# Fitting a nanobody to an acidic helical surface

A surface rich in glutamate is a difficult place to bind. Its carboxylates are well solvated, so a binder that covers them must offer hydrogen bonds or positive charge in exchange for the displaced water. Here that problem arose on a prolyl 4-hydroxylase alpha subunit Fe(2+) 2OG dioxygenase domain-containing protein from a Rhodospirillaceae bacterium.

Target sequence: MDIDANTHHYAVFPTVIQTTVHPEAERLNAPMLAELERLARIIPNSLSPRATAHHYTTMWNYNDLQDRPIFEEFTGFIKNELSSFAEEQSITVPESGIIIKEMWFNIYNKSECKDIHHHPNSLFTGVYFVKAPDGSAPLVIKSEIIDNMIAVLVTEDNEYNSRGKVIEAEPGKLVLFNSNVMHSTWPQSIEDTRVTICFTAVM

The binder was a nanobody of 117 residues. Both chains are numbered sequentially, without an antibody numbering scheme.

Starting nanobody: DVQLVESGGGVVQPGGSLRLSCVASGYISRLYNAGWYRQAPGKEREKVAHIRFNGYTLYADSAKGRFTISRDESKNTVYLQMNSLRPEDTAAYYCRAVWVRTYEYYWGQGTLVTVSS

Predicted structure:
Amino acid sequence: MDIDANTHHYAVFPTVIQTTVHPEAERLNAPMLAELERLARIIPNSLSPRATAHHYTTMWNYNDLQDRPIFEEFTGFIKNELSSFAEEQSITVPESGIIIKEMWFNIYNKSECKDIHHHPNSLFTGVYFVKAPDGSAPLVIKSEIIDNMIAVLVTEDNEYNSRGKVIEAEPGKLVLFNSNVMHSTWPQSIEDTRVTICFTAVM
Amino acid sequence: DVQLVESGGGVVQPGGSLRLSCVASGYISRLYNAGWYRQAPGKEREKVAHIRFNGYTLYADSAKGRFTISRDESKNTVYLQMNSLRPEDTAAYYCRAVWVRTYEYYWGQGTLVTVSS
């Protein structure tokens, strides 16, 4: 934003977050949710029992969902959105396209959450809410900027002083961001579960 | 197989208007996203306008305020209304679209727009 002819302000290094709600979410999600619930009954939780923030995840033991036929439509959807996400940042998508590196799922019961983290060795990260009943806890994006050692008062909240972004859970919502973006989920606040598919991508 | 056929190109004087149409056939599901691209001789193809499944539109800076993308789902057609045309708008214009379920990109063969006196 320019102040006058001699003074200019530049906002640099934006963190880009895309949200997209699938237009046929109920149709897409139903068979996937049934399959995820089936898998959860037979695949042990890959999370360490010593983890301080507990939830069910297949991140470490069953992370190739993109290779299963039942997830073929979903994989096409997220590859399309990842390509658009890259194009909107003026990133060249190679002829070989977007490659899903890992795809896994999580189930959060009441009070369960995932601590702040990011995903090394990938370019893009996505979170998709397969199931998110009303009142489900959100995905939280954290600022990459180290918190100030001196707290300041602001006259209004805006993009210049934000420390994060709360993205409300909604069935069929896809959230895309660059893999270096720190994120977490708040503890599930209702008795019903939140179910997500997560993935990382490269080019 | 899905096919996209563009029409509406032609020769027009500066300041004139044209409406491009892109008619799809052979599709098996509803339209997800569509866009118009253009390529002038000696230049790289560039996005001009994009419309998403929910009607949200995006425009290149060069097109804002002059061009309008729209769609008619009942006719499976995507339009680009081009007003206040300039010589630098001269290019081959291509439609690109993708459908729900497969999410594959399809391109039209292009229609030529020439803006000259």

All structures and binding outcomes were computed, and none was measured.

In the starting model, the nanobody's Arg30, Lys47 and Arg52 formed salt bridges with the target's Glu24, Glu87 and Glu81, respectively. Its Tyr32, Phe53 and Tyr103 lay across the helical surface and the adjoining strand and loop. Each candidate carried a few swaps and was compared with the incumbent, the best design up to that point.

## Candidate 1: W99F and Y103F

Swapping in W99F and Y103F, both in CDR3, made predicted affinity fall. The binder's Trp99 had no steady contact, but Tyr103 had hydrogen-bonded to the target's His22 and packed against Gly76, Phe77 and Asn80. Phenylalanine keeps the ring and lacks the hydroxyl, so losing that bond was a plausible cause. The candidate could not be placed reliably on the target, leaving its new contacts unknown.

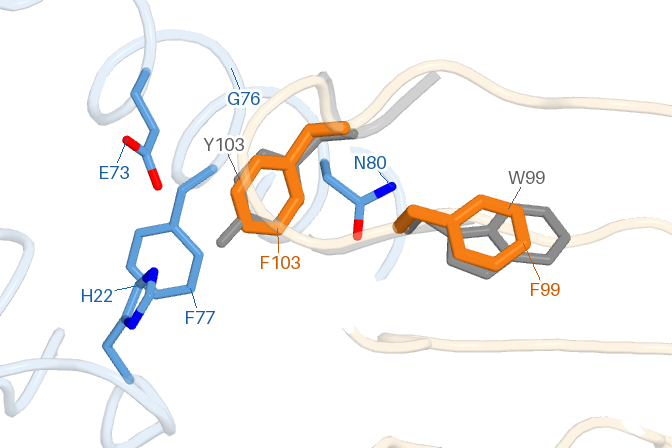
Y103F and W99F near the target's His22, Phe77 and Asn80, with old side chains gray, new ones orange and target residues blue. These views use one predicted model apiece and draw its polar contacts as dashes; the text counts only contacts that most of the models share.

## Candidate 2: L31I, F53I and Y103F

The combination of L31I, F53I and Y103F was predicted to be severely damaging. Leu31 in CDR1 had made no lasting contact, whereas Phe53 in CDR2 had rested on the target's Thr20 and Pro23. A flat ring suits the face of a proline, and branched isoleucine may have covered it poorly. With the Tyr103 hydroxyl also gone and no dependable model, the blame could not be divided.

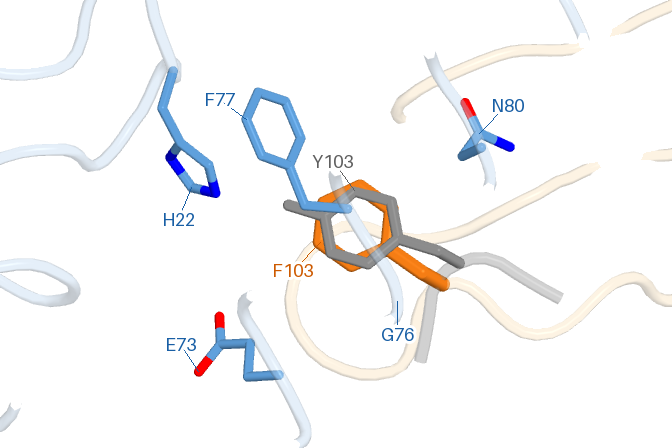
Y103F beside the target's His22, Gly76, Phe77 and Asn80.

## Candidate 3: Y32T and Y103F

Y32T with Y103F was predicted to destabilize the complex greatly, and no convincing arrangement emerged. Tyr32 in CDR1 had packed against the target's Pro23, Phe77, Asn80 and Glu81 while hydrogen-bonding to Glu81. Threonine also has a hydroxyl, but was probably too short to do either job. Both tyrosines' hydrogen bonds may therefore have disappeared together.

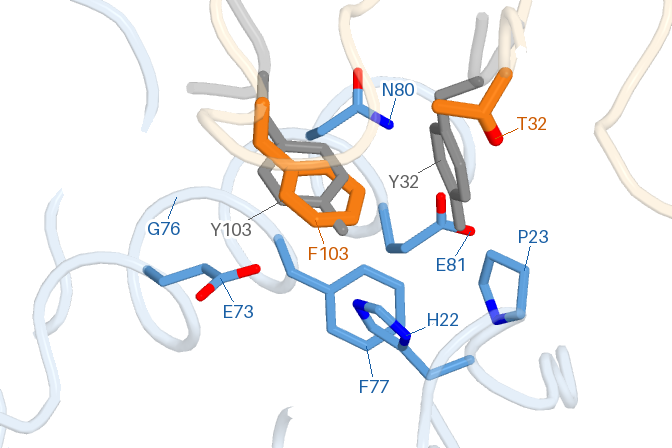
Y32T and Y103F among the target's His22, Pro23, Phe77 and Glu81.

## Candidate 4: R52K and F53M

Predicted affinity fell steeply with the CDR2 swaps R52K and F53M. Lysine retained the charge that Arg52 had presented to the target's Glu81, but not its longer reach or planar guanidinium group. Methionine replaced the rigid ring on Thr20 and Pro23 with a flexible chain. The binding geometry became uncertain, suggesting that shape mattered at one or both positions.

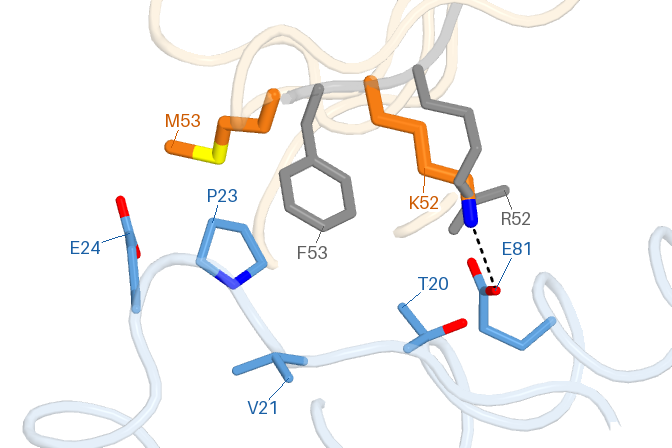
R52K and F53M with the target's Thr20, Pro23 and Glu81.

## Candidate 5: N33E and Y105D

Together, N33E and Y105D were predicted to boost binding. In CDR1, Asn33 had grazed the target's Asn80 and Glu81, and the new Glu33 merely brushed Asn80 and Ser84. In CDR3, Tyr105 had hydrogen-bonded to Asn80, while Asp105 held no steady contact. Losing a bond and adding acids near an acidic surface did not explain the gain. Both swaps were carried into the new incumbent.

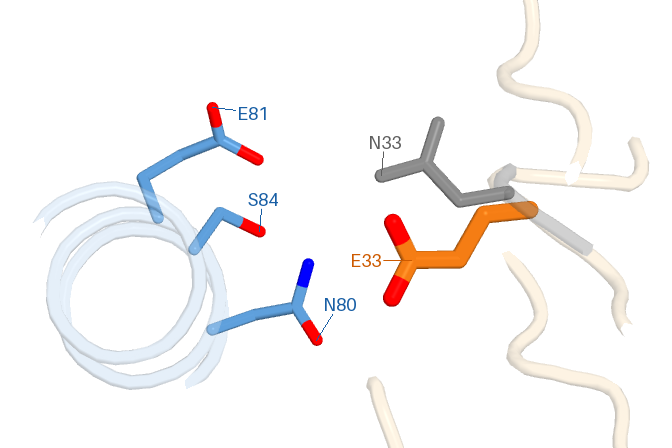
N33E near the target's Asn80, Glu81 and Ser84.

## Candidate 6: Y32H and R96S

Y32H paired with R96S was expected to hurt. The binder's His32 kept the tyrosine's packing on target Phe77 and its hydrogen bond to Glu81, and added a bond to Asn80, but stopped packing on Pro23 and Glu81. In CDR3, Ser96 gave up Arg96's faint touch on Asn80.

The binder's Glu33 now hydrogen-bonded to Asn80 but sat close to the like charge of Glu81. Reduced packing or the removal of a positive charge could have contributed to the decline.

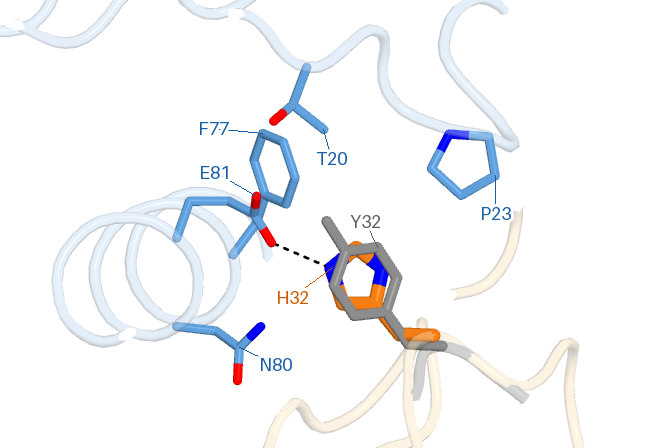
Y32H near the target's Pro23, Phe77, Asn80 and Glu81.

## Candidate 7: F53V and Y56F

The CDR2 pair F53V and Y56F was predicted to diminish binding sharply and yielded no trustworthy placement. The binder's Tyr56 had not steadily touched the target, so suspicion fell on Phe53. Like isoleucine and methionine, valine offered no aromatic face to the target's Thr20 and Pro23, although none of these replacements was tested alone.

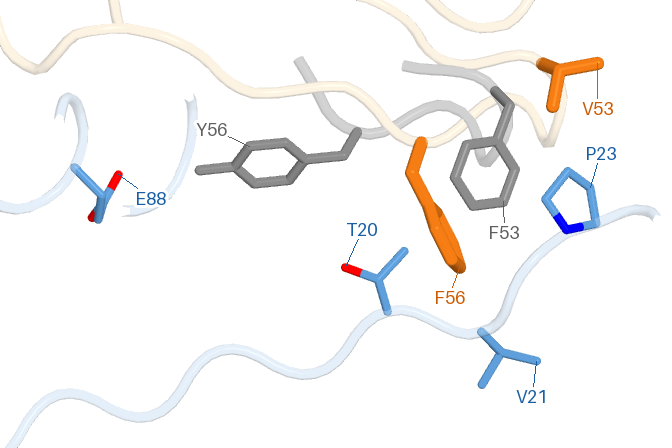
F53V and Y56F with the target's Thr20, Pro23 and Glu88.

## Candidate 8: V100I and Y103R

With V100I and Y103R in CDR3, predicted affinity dropped a long way. The binder's Val100 had only skimmed the target's His22 to Glu24, Arg27 and Glu73. Arginine might seem suited to an acidic target, but Tyr103 had occupied a largely uncharged patch formed by Gly76, Phe77 and Asn80. A flexible cation probably replaced the ring poorly, though the model was too uncertain to show this.

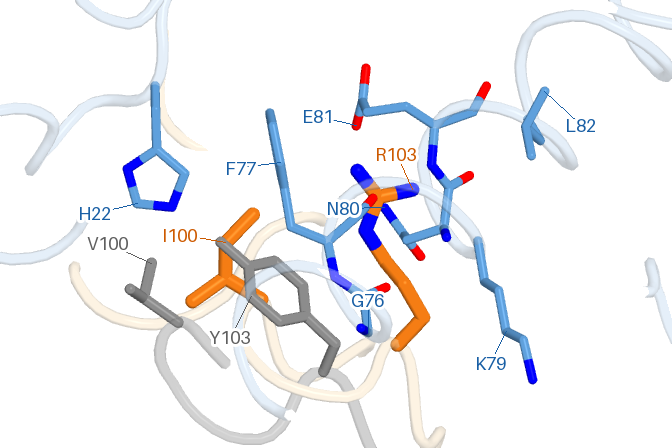
Y103R and V100I, laid onto the incumbent's pose, near the target's His22, Gly76, Phe77 and Asn80.

## Candidate 9: R30V and Y32R

R30V and Y32R, both in CDR1, were expected to hurt badly. In this incumbent, Arg30 only lightly touched the target's Pro23 and Glu24, and valine removed its charge. Arginine at binder position 32 could in principle pair with Glu81, but lacked the aromatic ring that had met Phe77. No reliable complex was found to separate these explanations.

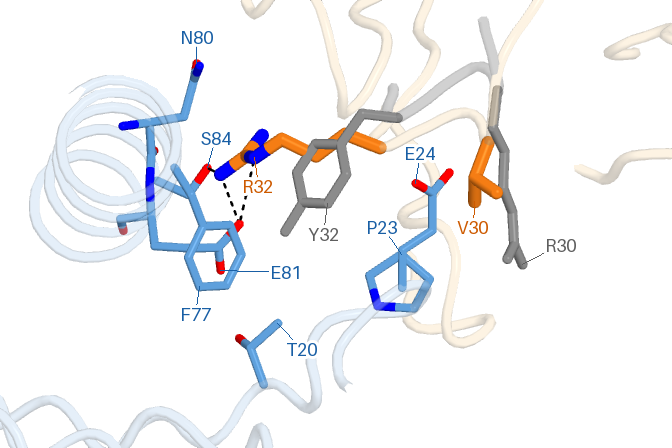
Y32R and R30V around the target's Pro23, Glu24, Phe77 and Glu81.

## Candidate 10: I28V, S29T and N54D

The swaps I28V, S29T and N54D were predicted to be tolerated, with essentially no change in binding. None of these CDR1 and CDR2 positions contacted the target steadily before or after. The binder's Glu33 again bonded to target Asn80 while approaching Glu81, so that arrangement alone seemed an unlikely cause of candidate 6's decline. The incumbent stayed.

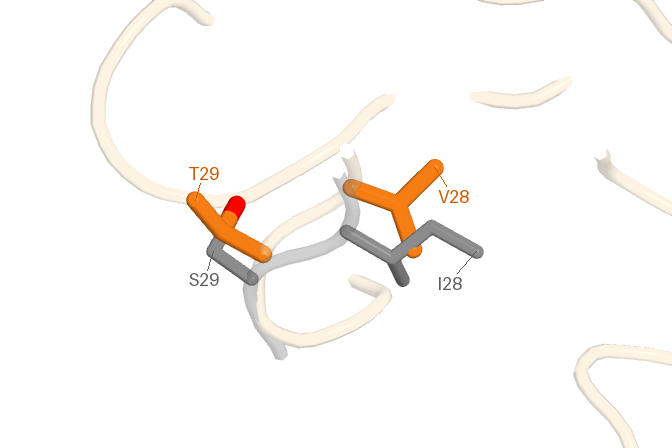
I28V and S29T, with no target residue close enough to be drawn.

## Candidate 11: Y32H, L58K and E104R

Predicted affinity rose with Y32H, L58K and E104R. In CDR2, Leu58 had lacked a steady partner, whereas Lys58 formed a salt bridge with the target's Glu88. His32 retained the packing on Phe77 and the hydrogen bond to Glu81, while giving up other packing. Position 104 in CDR3 made no steady contact as either residue, and the binder's Tyr103 gained packing against target Glu73.

The new salt bridge and greater positive charge were plausible reasons for the gain. Y32H had now appeared in both a decline and an improvement, so its own effect remained unresolved. All three swaps entered the incumbent.

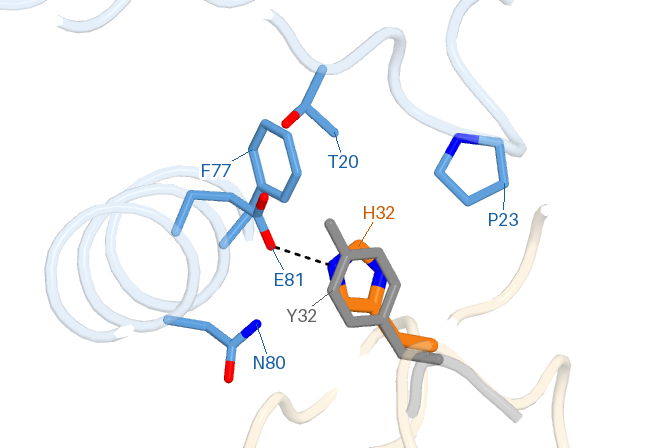
Y32H beside the target's Pro23, Phe77 and Glu81.

## Candidate 12: V100D and Y103S

Introducing V100D and Y103S was predicted to be highly damaging, with no well-defined complex. The binder's Val100 now packed against target Glu24, so aspartate risked repulsion there. Serine could hardly reproduce Tyr103's reach to His22 or its cover of Glu73, Gly76 and Phe77.

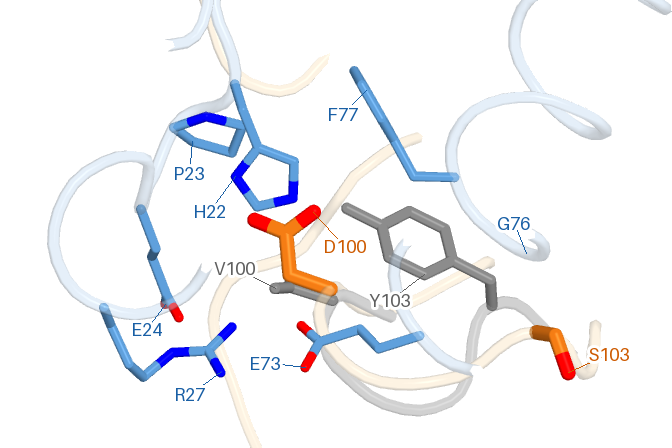
V100D and Y103S, laid onto the incumbent's pose, near the target's His22, Glu24, Glu73 and Phe77.

## Candidate 13: R101E and Y103F

R101E plus Y103F was predicted to diminish binding drastically. Arg101 in CDR3 had packed against the target's Arg27 and Glu73, with a backbone hydrogen bond to Glu73. Glutamate might have relieved the like-charge contact with Arg27, but risked another with Glu73. The model was unreliable, and Y103F, which had accompanied a loss every time, could also have been responsible.

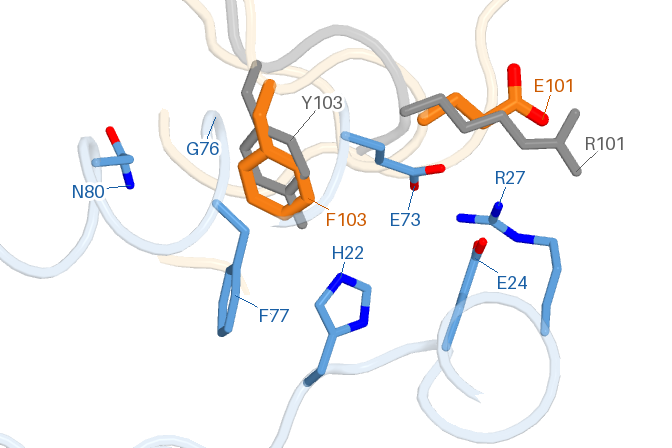
R101E and Y103F near the target's His22, Arg27, Glu73 and Phe77.

## Candidate 14: R52A and R101I

A large fall in predicted affinity followed R52A and R101I, and the nanobody's position became uncertain. Alanine could not preserve Arg52's salt bridge to target Glu81. Isoleucine removed the charge beside Arg27, but also the long side chain that had lain against Arg27 and Glu73. Either loss could have mattered.

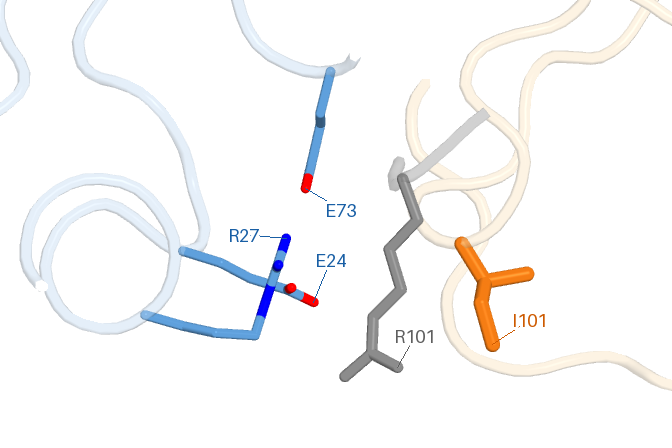
R101I, laid onto the incumbent's pose, beside the target's Glu24, Arg27 and Glu73.

## Candidate 15: I28V and W99Y

I28V and W99Y were predicted to stabilize the complex. Neither binder position touched the target steadily before or after, and the framework's Lys47 lost packing against target Glu87 while keeping its salt bridge. These contacts did not explain the improvement. Since I28V had appeared in a neutral candidate, an indirect effect of Tyr99 on CDR3 was possible but unproven. Both swaps were kept.

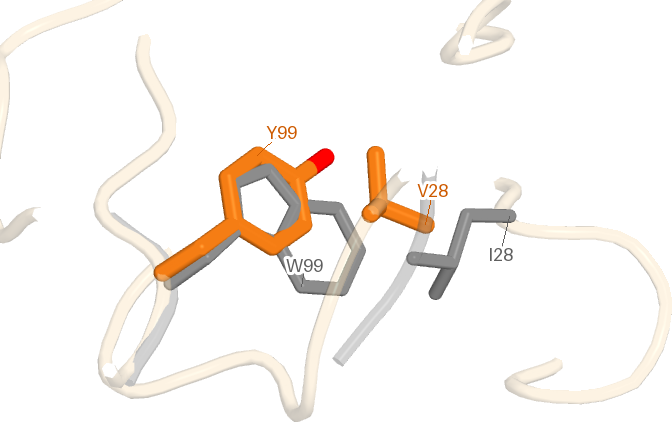
I28V and W99Y, with no target residue near enough to be drawn.

## The final design

Candidate 15 was the best overall, carrying I28V, Y32H, N33E, L58K, W99Y, E104R and Y105D. Its predicted binding was far stronger than the start's, and its modelled interface was moderately confident.

Final nanobody: DVQLVESGGGVVQPGGSLRLSCVASGYVSRLHEAGWYRQAPGKEREKVAHIRFNGYTKYADSAKGRFTISRDESKNTVYLQMNSLRPEDTAAYYCRAVYVRTYRDYWGQGTLVTVSS

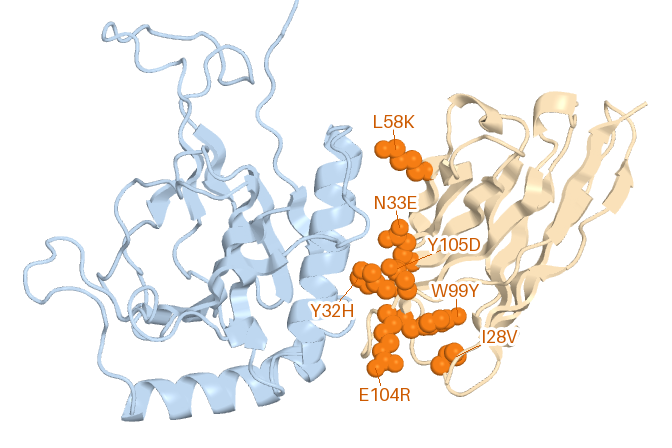
The whole final complex, with the target pale blue, the binder pale orange and side chains that differ from the start as orange spheres.

## What this target wants from a binder

The predictions favored positive side chains placed against particular carboxylates. The binder's Arg30, Lys47, Arg52 and Lys58 paired with the target's Glu24, Glu87, Glu81 and Glu88, respectively. Arg30 also packed on Pro23 and hydrogen-bonded to its backbone. Arg101 was retained against Glu73 despite the nearby Arg27.

They also favored rings at three binder positions: phenylalanine at 53 over the target's Thr20 and Pro23, histidine or tyrosine at 32 to meet Phe77 and bond to Glu81, and tyrosine at 103 to cover Glu73, Gly76 and Phe77 while bonding to His22.

The predictions argued against replacing those rings with nonaromatic side chains, removing the Tyr103 hydroxyl, changing Arg52 or Arg101, or putting an acid at position 100 beside target Glu24. Because swaps always came in groups, these preferences remained inferences from combinations.